Minibinder design review: pyocin activator protein PrtN

The target is the pyocin activator protein PrtN from Pseudoalteromonas luteoviolacea.

Target sequence: MSAVSGNLPSGSTHSDSGKPDFEKVLVAKYGVLIPPAEVWRVLGYPSHNAYRKAIQKKELPIPVFQINNRKGRFAFSIDVANWMNRIWEEKVTKNI

The starting design is a 93-residue minibinder: SSLTPEEMAYFEALLKSELAKELGLNEEKVIVDLDVEDAVLFFESDKGNQFELNAENPEESRNLIGSEEDMAKALEVFKEIFEEIKAVLKAKQ

The predicted pose of the binder on its target:
């Protein structure tokens, strides 16, 4: 029988269940708004053109929007996080 | 008909080279993403430019990040190269 005392890594953005706190991670990196240059990458599109086609087909999983006097389409970090949470629930908690 | 993977690689390399030359950029840090079907090029540079260029409907081009002057230059380069792409596609008929 052995007991091991150790500290958890500091700065963790994961819950004890292993699920990331997606909103905390995204807000730490981008703040509350994800800039247009990053939105398609954060959503996991393999290319900007794949993202563009998804917009045309109205297949984006979250709202994206223009802000007056700013170029490109933004997204709220909370909307991305909620989408990631839905994926986690569907792909991790429901599999097997 | 469509471009083969080798032809796609050739034209994307040509786009990187010509856009870098036109805008005074480092070619190795230029990102291009070509959609031949829609005649659209996504362009990103190490100076933070981002353009979505449309060779067939230039008015649909979007200046995401950058100057209008730089976008206009990039659009002219893309339009010229897209004529070469169309010639290749036509030759495959």
């Amino acid at each position: 029988m052995s007991a091991v005392s150790g500290n958890l890594p500091s700065g963790s953005t994961h819950s004890d269940s292993g699920k990331p706190d997606f909103e905390k991670v995204l807000v730490a990196k981008y703040g509350v708004l994800i800039p247009p240059a990053e939105v398609w990458r954060v959503l996991g599109y393999p290319s900007h053109n794949a993202y563009r086609k998804a917009i045309q087909k109205k297949e984006l999983p979250i709202p994206v929007f223009q802000i007056n006097n700013r170029k490109g389409r933004f997204a709220f970090s909370i909307d991305v996080a909620n989408w990631m949470n839905r994926i986690w629930e569907e792909k991790v908690t429901k599999n097997i | 008909s469509s471009l083969t993977p080798e032809e796609m690689a050739y034209f994307e390399a040509l786009l990187k080279s010509e856009l870098a030359k036109e805008l005074g950029l480092n070619e190795e840090k230029v990102i291009v993403d070509l959609d031949v079907e829609d005649a659209v090029l996504f362009f990103e540079s190490d100076k933070g430019n981002q353009f979505e260029l449309n060779a067939e409907n230039p008015e649909e081009s979007r200046n995401l990040i950058g100057s209008e002057e730089d976008m206009a230059k990039a659009l002219e380069v893309f339009k010229e190269i897209f004529e070469e792409i169309k010639a290749v596609l036509k030759a495959k008929q």

The site on PrtN comprises helical residues P36, A37, W40, R41, H48, N49, R52, K53 and Q56, and loop residues S47, K71 and G72. The binder faces it mainly with four strands. All structures and effects on binding described here are computed, and none has been tested experimentally.

The first design combines D35M, F42Y and N63Q. In the starting binder, D35 forms salt bridges with target R52 and K53, F42 rests against target W40 and H48, and N63 meets target K71. With these substitutions, we expect looser binding. The model cannot place the variant reliably. Losing the charge at 35 is a plausible cause, though the three effects cannot be separated. The starting sequence remains the working design.

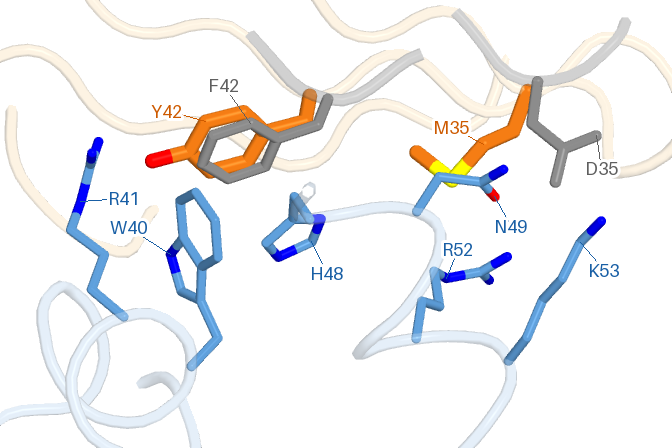
D35M and F42Y near target W40, H48, R52 and K53, with old side chains gray, new ones orange and target residues blue. Dashes in these pictures mark polar contacts in a single prediction; the discussion ignores those that don't recur across predictions.

The next design carries S45D, I65A and K90E. Only I65, on the fourth strand, has a steady target contact, with A37. The mutant is predicted to bind more avidly and becomes the working design. A65 only grazes target A37, while D45 and E90 make no lasting contact. The added negative charge may suit this basic site, but the contacts do not explain the gain.

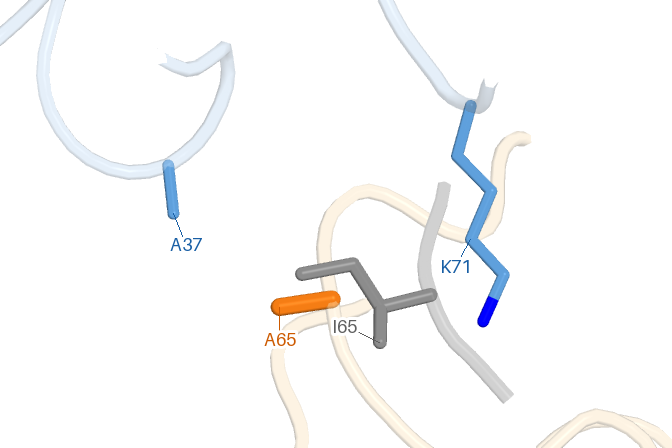
I65A beside target A37 and K71.

D35N and D38E alter two aspartates that each pair with target R52 and K53; D38, in a loop, also lies against R52. Carrying both, the modeled complex appears far less stable than the working design. No dependable binding mode emerges. Asparagine removes a charge and glutamate moves one outward, and either could upset this cluster of salt bridges.

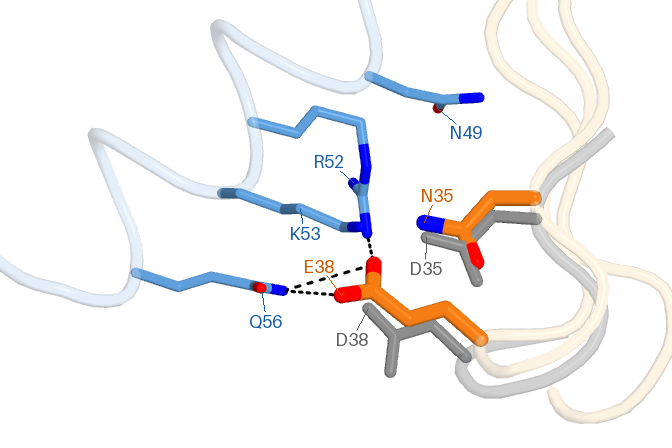
D35N and D38E with target N49, R52, K53 and Q56.

D33F comes with E44D. On the first strand, D33 hydrogen-bonds to target N49 through side chain and backbone, while E44, on the second, forms a salt bridge with target R41. If we introduce both, the prediction is much looser binding. The binder's placement becomes uncertain. Phenylalanine cannot supply the side-chain hydrogen bond, and the shorter aspartate may fall short of R41.

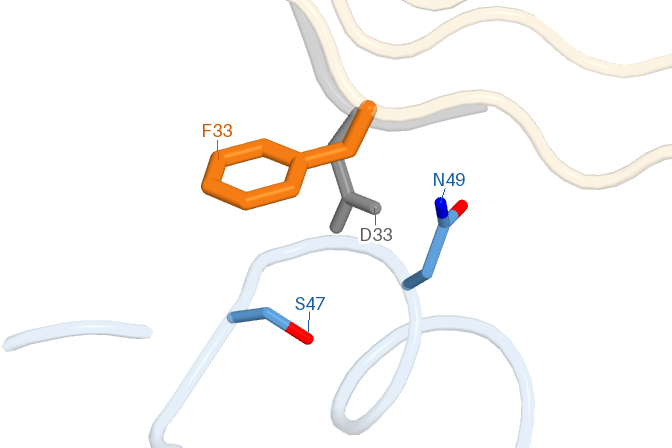
D33F, overlaid on the earlier design's pose, near target S47 and N49.

V40I and E68Q change a second-strand valine lying against target R52 and a helical glutamate that brushes target K71. This mutant is expected to bind less avidly than the working design. I40 still meets R52, but binder D38 no longer nestles against that arginine, and Q68 has no steady contact. The extra methyl group may nudge R52 aside, though the lost charge at 68 could also matter.

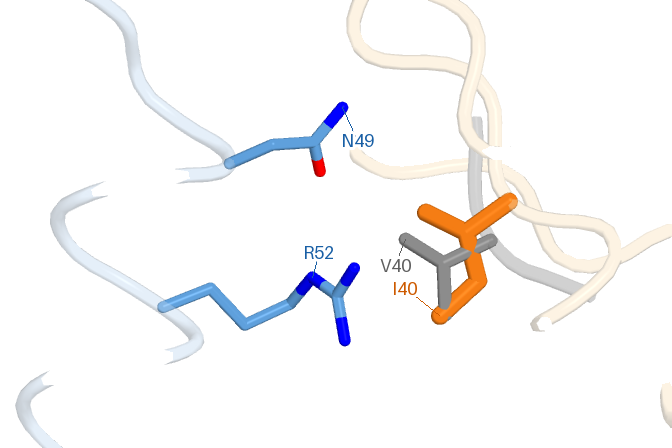
V40I next to target N49 and R52.

D35V and E44R replace the acid facing target R52 and K53 and the acid facing target R41. The predicted complex appears much less stable, with no well-defined arrangement. Valine cannot form salt bridges, and arginine at 44 would probably repel R41.

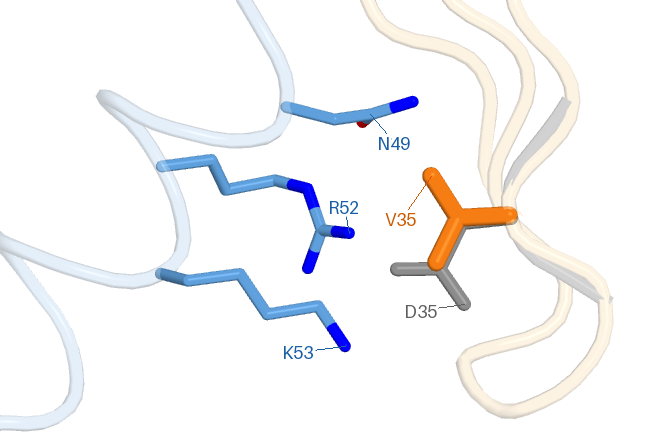
D35V, superimposed on the earlier pose, with target N49, R52 and K53.

E44P changes only the binder's salt-bridge partner for target R41. With it, we expect far looser binding. The model finds no convincing fit. Proline removes both the charge and a backbone hydrogen-bond donor, so the loss may reflect a damaged strand as much as a missing salt bridge.

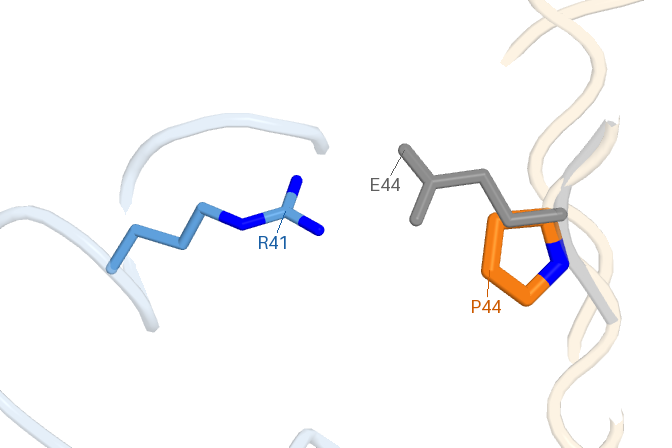
E44P, placed on the earlier pose, opposite target R41.

D35E lengthens the acid bridging target R52 and K53 by one methylene group. By prediction, the mutant should bind less avidly than the working design. E35 lies against K53 and keeps that salt bridge, but loses the one to R52. Since the charge is unchanged, aspartate's shorter reach seems to be what lets it serve both partners.

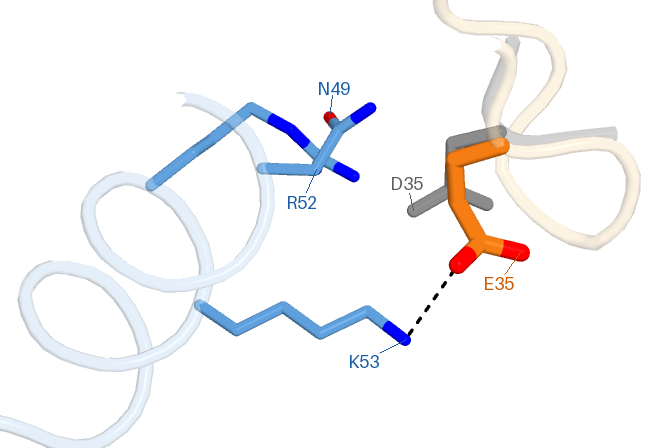
D35E alongside target N49, R52 and K53.

R62W replaces a fourth-strand arginine that sits near another positive charge, target R73. Carrying it, the modeled complex appears about as stable as the working design, and the substitution is not kept. W62 lightly contacts target H48. Binder L64 trades target H48 for P36, A37 and K71, while binder N63 loses its packing with K71. Any relief from repulsion may be offset by this rearrangement.

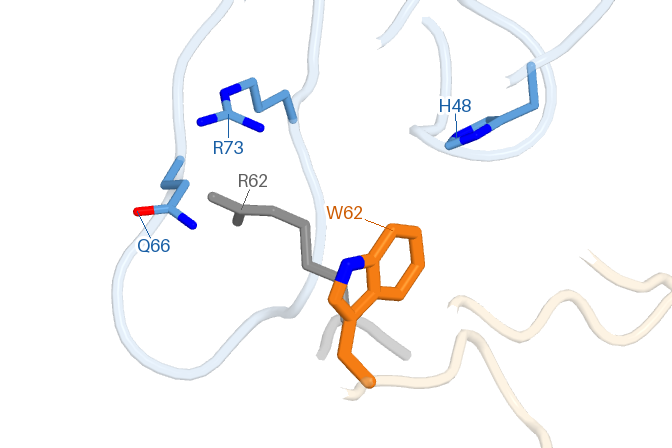
R62W among target H48, Q66 and R73.

D33T, E52Q and A65V come together. In the working design, D33 hydrogen-bonds to target N49, third-strand E52 lies against target H48 and R52, and A65 skims target A37. Introducing all three gives much looser predicted binding. The new contacts cannot be read reliably. Removing two acids from a face that meets a basic surface is a likely cause, but no single substitution can be blamed.

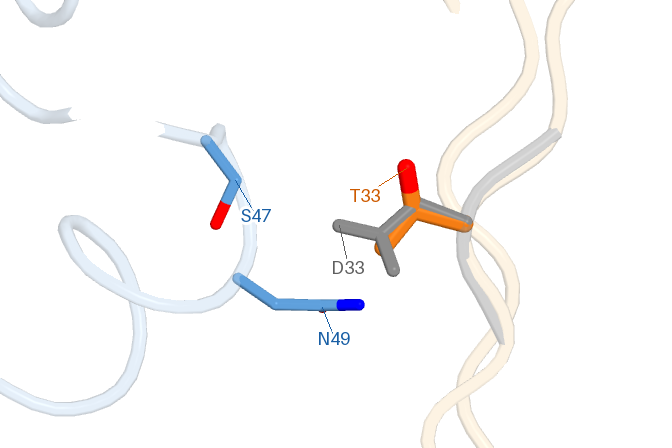
D33T, overlaid on the earlier pose, beside target S47 and N49.

E52R alone reverses the charge of the binder residue resting against target H48 and R52. The mutant is predicted to bind far less avidly, and its position on the target is unresolved. A long, positive side chain here would probably crowd and repel the target's R52.

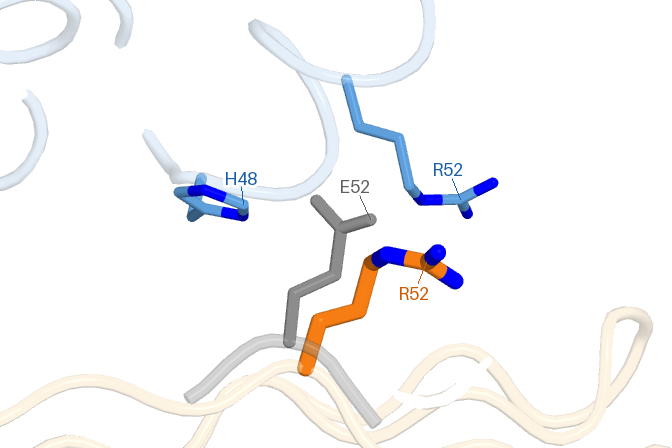
Binder substitution E52R facing target H48 and R52.

L34E and E68Q affect residues with only glancing contacts, to target N49 and K71 respectively. With both, the computed complex appears far less stable and has no settled geometry. Such light contacts do not explain the size of the loss. Strand side chains alternate in direction, so L34 may face the binder's core, where a charge would be costly. E68Q may also contribute, as the earlier design containing it fares worse too.

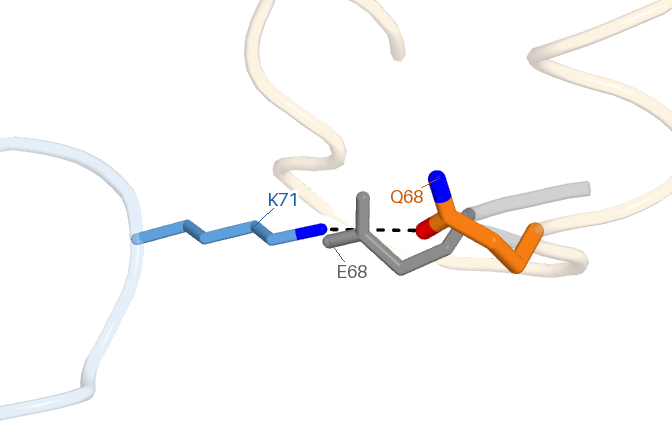
E68Q near target K71.

D33L and Q50M replace the aspartate bonded to target N49 and a third-strand glutamine touching target A37. If we make both, we expect much looser binding. No trustworthy placement results. Both swap polar groups for hydrophobic ones, and the outcome fits a need for aspartate's hydrogen bonding at 33, although that position has not been changed alone.

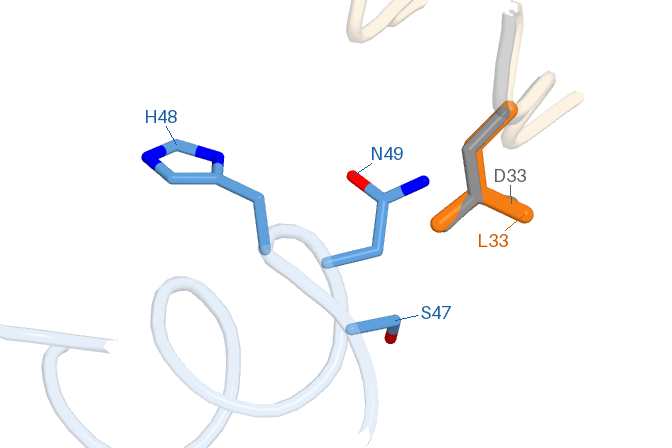
D33L, set on the earlier pose, with target S47, H48 and N49.

N63Q, now on its own, lengthens the fourth-strand amide that lies against target K71. The mutant is expected to bind more avidly and becomes the working design. Q63 keeps that contact, and its extra reach may let it meet the lysine more comfortably. This suggests that the first design's loss comes from D35M, F42Y or both.

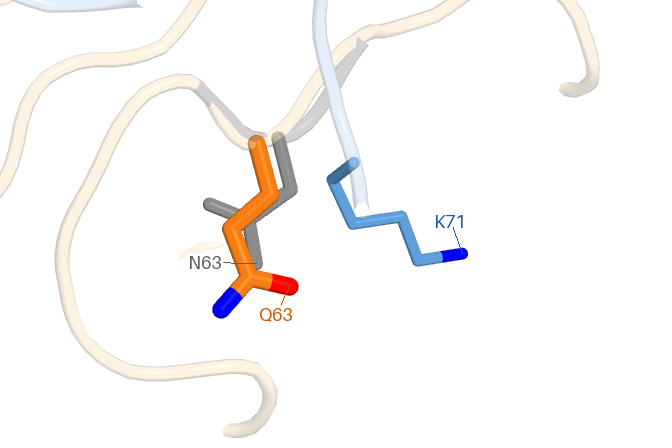
N63Q beside target K71.

D38Y and F42S replace the loop aspartate paired with target R52 and K53 and the second-strand ring resting against target W40 and H48. Carrying them, the modeled complex appears far less stable than the working design. Where the binder would sit is unclear. Tyrosine gives up the salt bridges and serine is too small to fill the ring's place, so either could account for the loss.

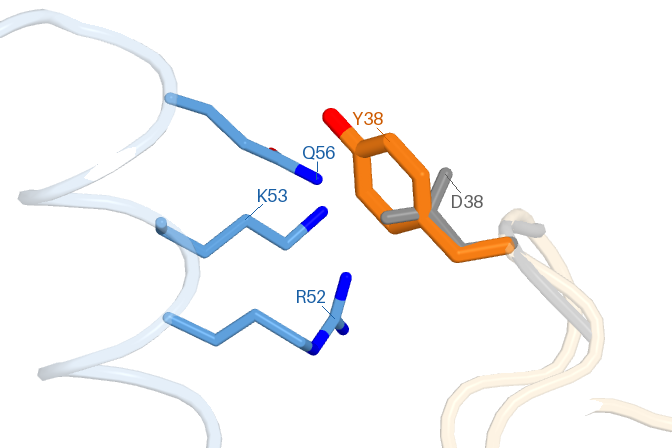
D38Y, overlaid on the earlier pose, near target R52, K53 and Q56.

L14K and R62I change a first-helix leucine with no steady target contact and the arginine near target R73. If we introduce both, we see tighter predicted binding, and this becomes the working design. I62 settles against target K71 and the like-charge pairing is gone, while K14 makes no lasting contact. That points toward R62I, but a contribution from L14K cannot be excluded. Given the neutral result with tryptophan, removing the charge at 62 is apparently not enough in itself.

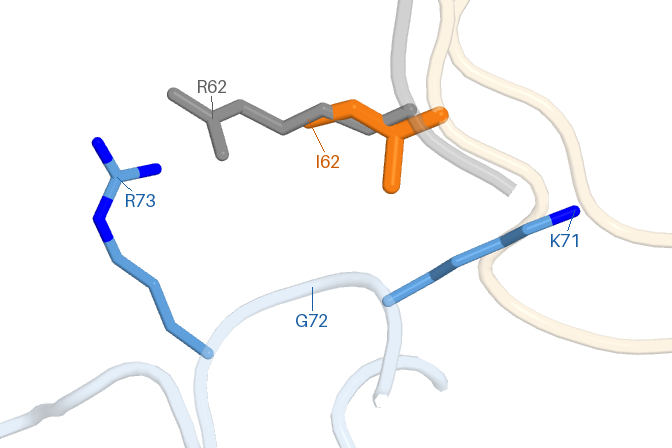
R62I beside target K71, G72 and R73.

L19I and V30T fall in the binder's first helix and in a loop, where neither original residue has a consistent contact with the target. The mutant is predicted to bind more avidly than the working design, and both substitutions are kept. Neither I19 nor T30 gains a lasting partner on the target, so the contacts leave the improvement unexplained. An indirect effect through the binder's own fold is possible.

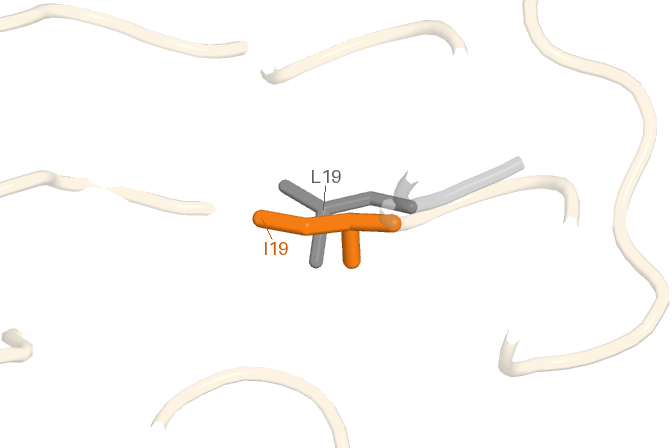
L19I in the binder, with no target residue close enough to be shown.

D35W and D38W put tryptophans in place of the two aspartates that pair with target R52 and K53. With both, the computed complex appears much less stable than the working design. The model gives no credible orientation for the binder. Two bulky, uncharged rings cannot make those salt bridges and probably crowd the target helix as well.

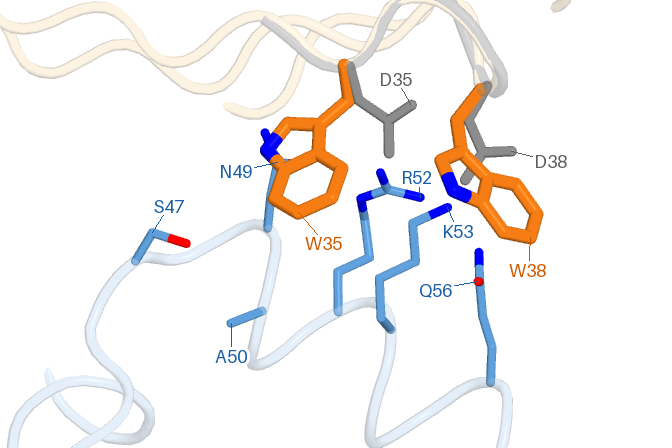
D35W and D38W, superimposed on the earlier pose, with target N49, R52, K53 and Q56.

The best design overall carries L14K, L19I, V30T, S45D, R62I, N63Q, I65A and K90E. It is predicted to bind far better than the starting design, and its interface is modeled with confidence.

Final sequence: SSLTPEEMAYFEAKLKSEIAKELGLNEEKTIVDLDVEDAVLFFEDDKGNQFELNAENPEESIQLAGSEEDMAKALEVFKEIFEEIKAVLEAKQ

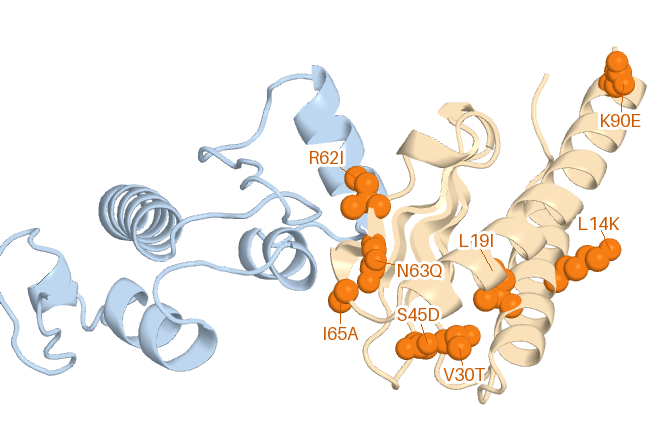
The whole final complex, with the target pale blue, the binder pale orange and the side chains that differ from the start as orange spheres.

Against this basic site, the predictions favor an acidic strand face with side chains of the proper length. Binder D35 and D38 pair with target R52 and K53, E44 pairs with target R41, D33 hydrogen-bonds to target N49, and E52 lies against target H48 and R52. The case for aspartate is clearest at 35, where even glutamate fares worse. Positions 33 and 38 are changed only alongside others, so their individual importance is inferred.

Among these acids, the favored design keeps a compact V40 against target R52, an aromatic F42 against target W40 and H48, and a hydrophobic L64 against target A37 and H48. Glutamine suits 50, where it hydrogen-bonds to target W40 and the A37 backbone, and 63, where it hydrogen-bonds to target K71 in the final model. N63Q is the only gain traced to a single substitution; isoleucine at 62 and alanine at 65 are supported only in combination.

The predictions argue against replacing the interface acids with neutral or bulky residues, placing positive charge at binder 44 or 52, and putting proline in the second strand. Less directly, they also caution against a charge at 34, a larger side chain at 40 and the loss of the ring at 42.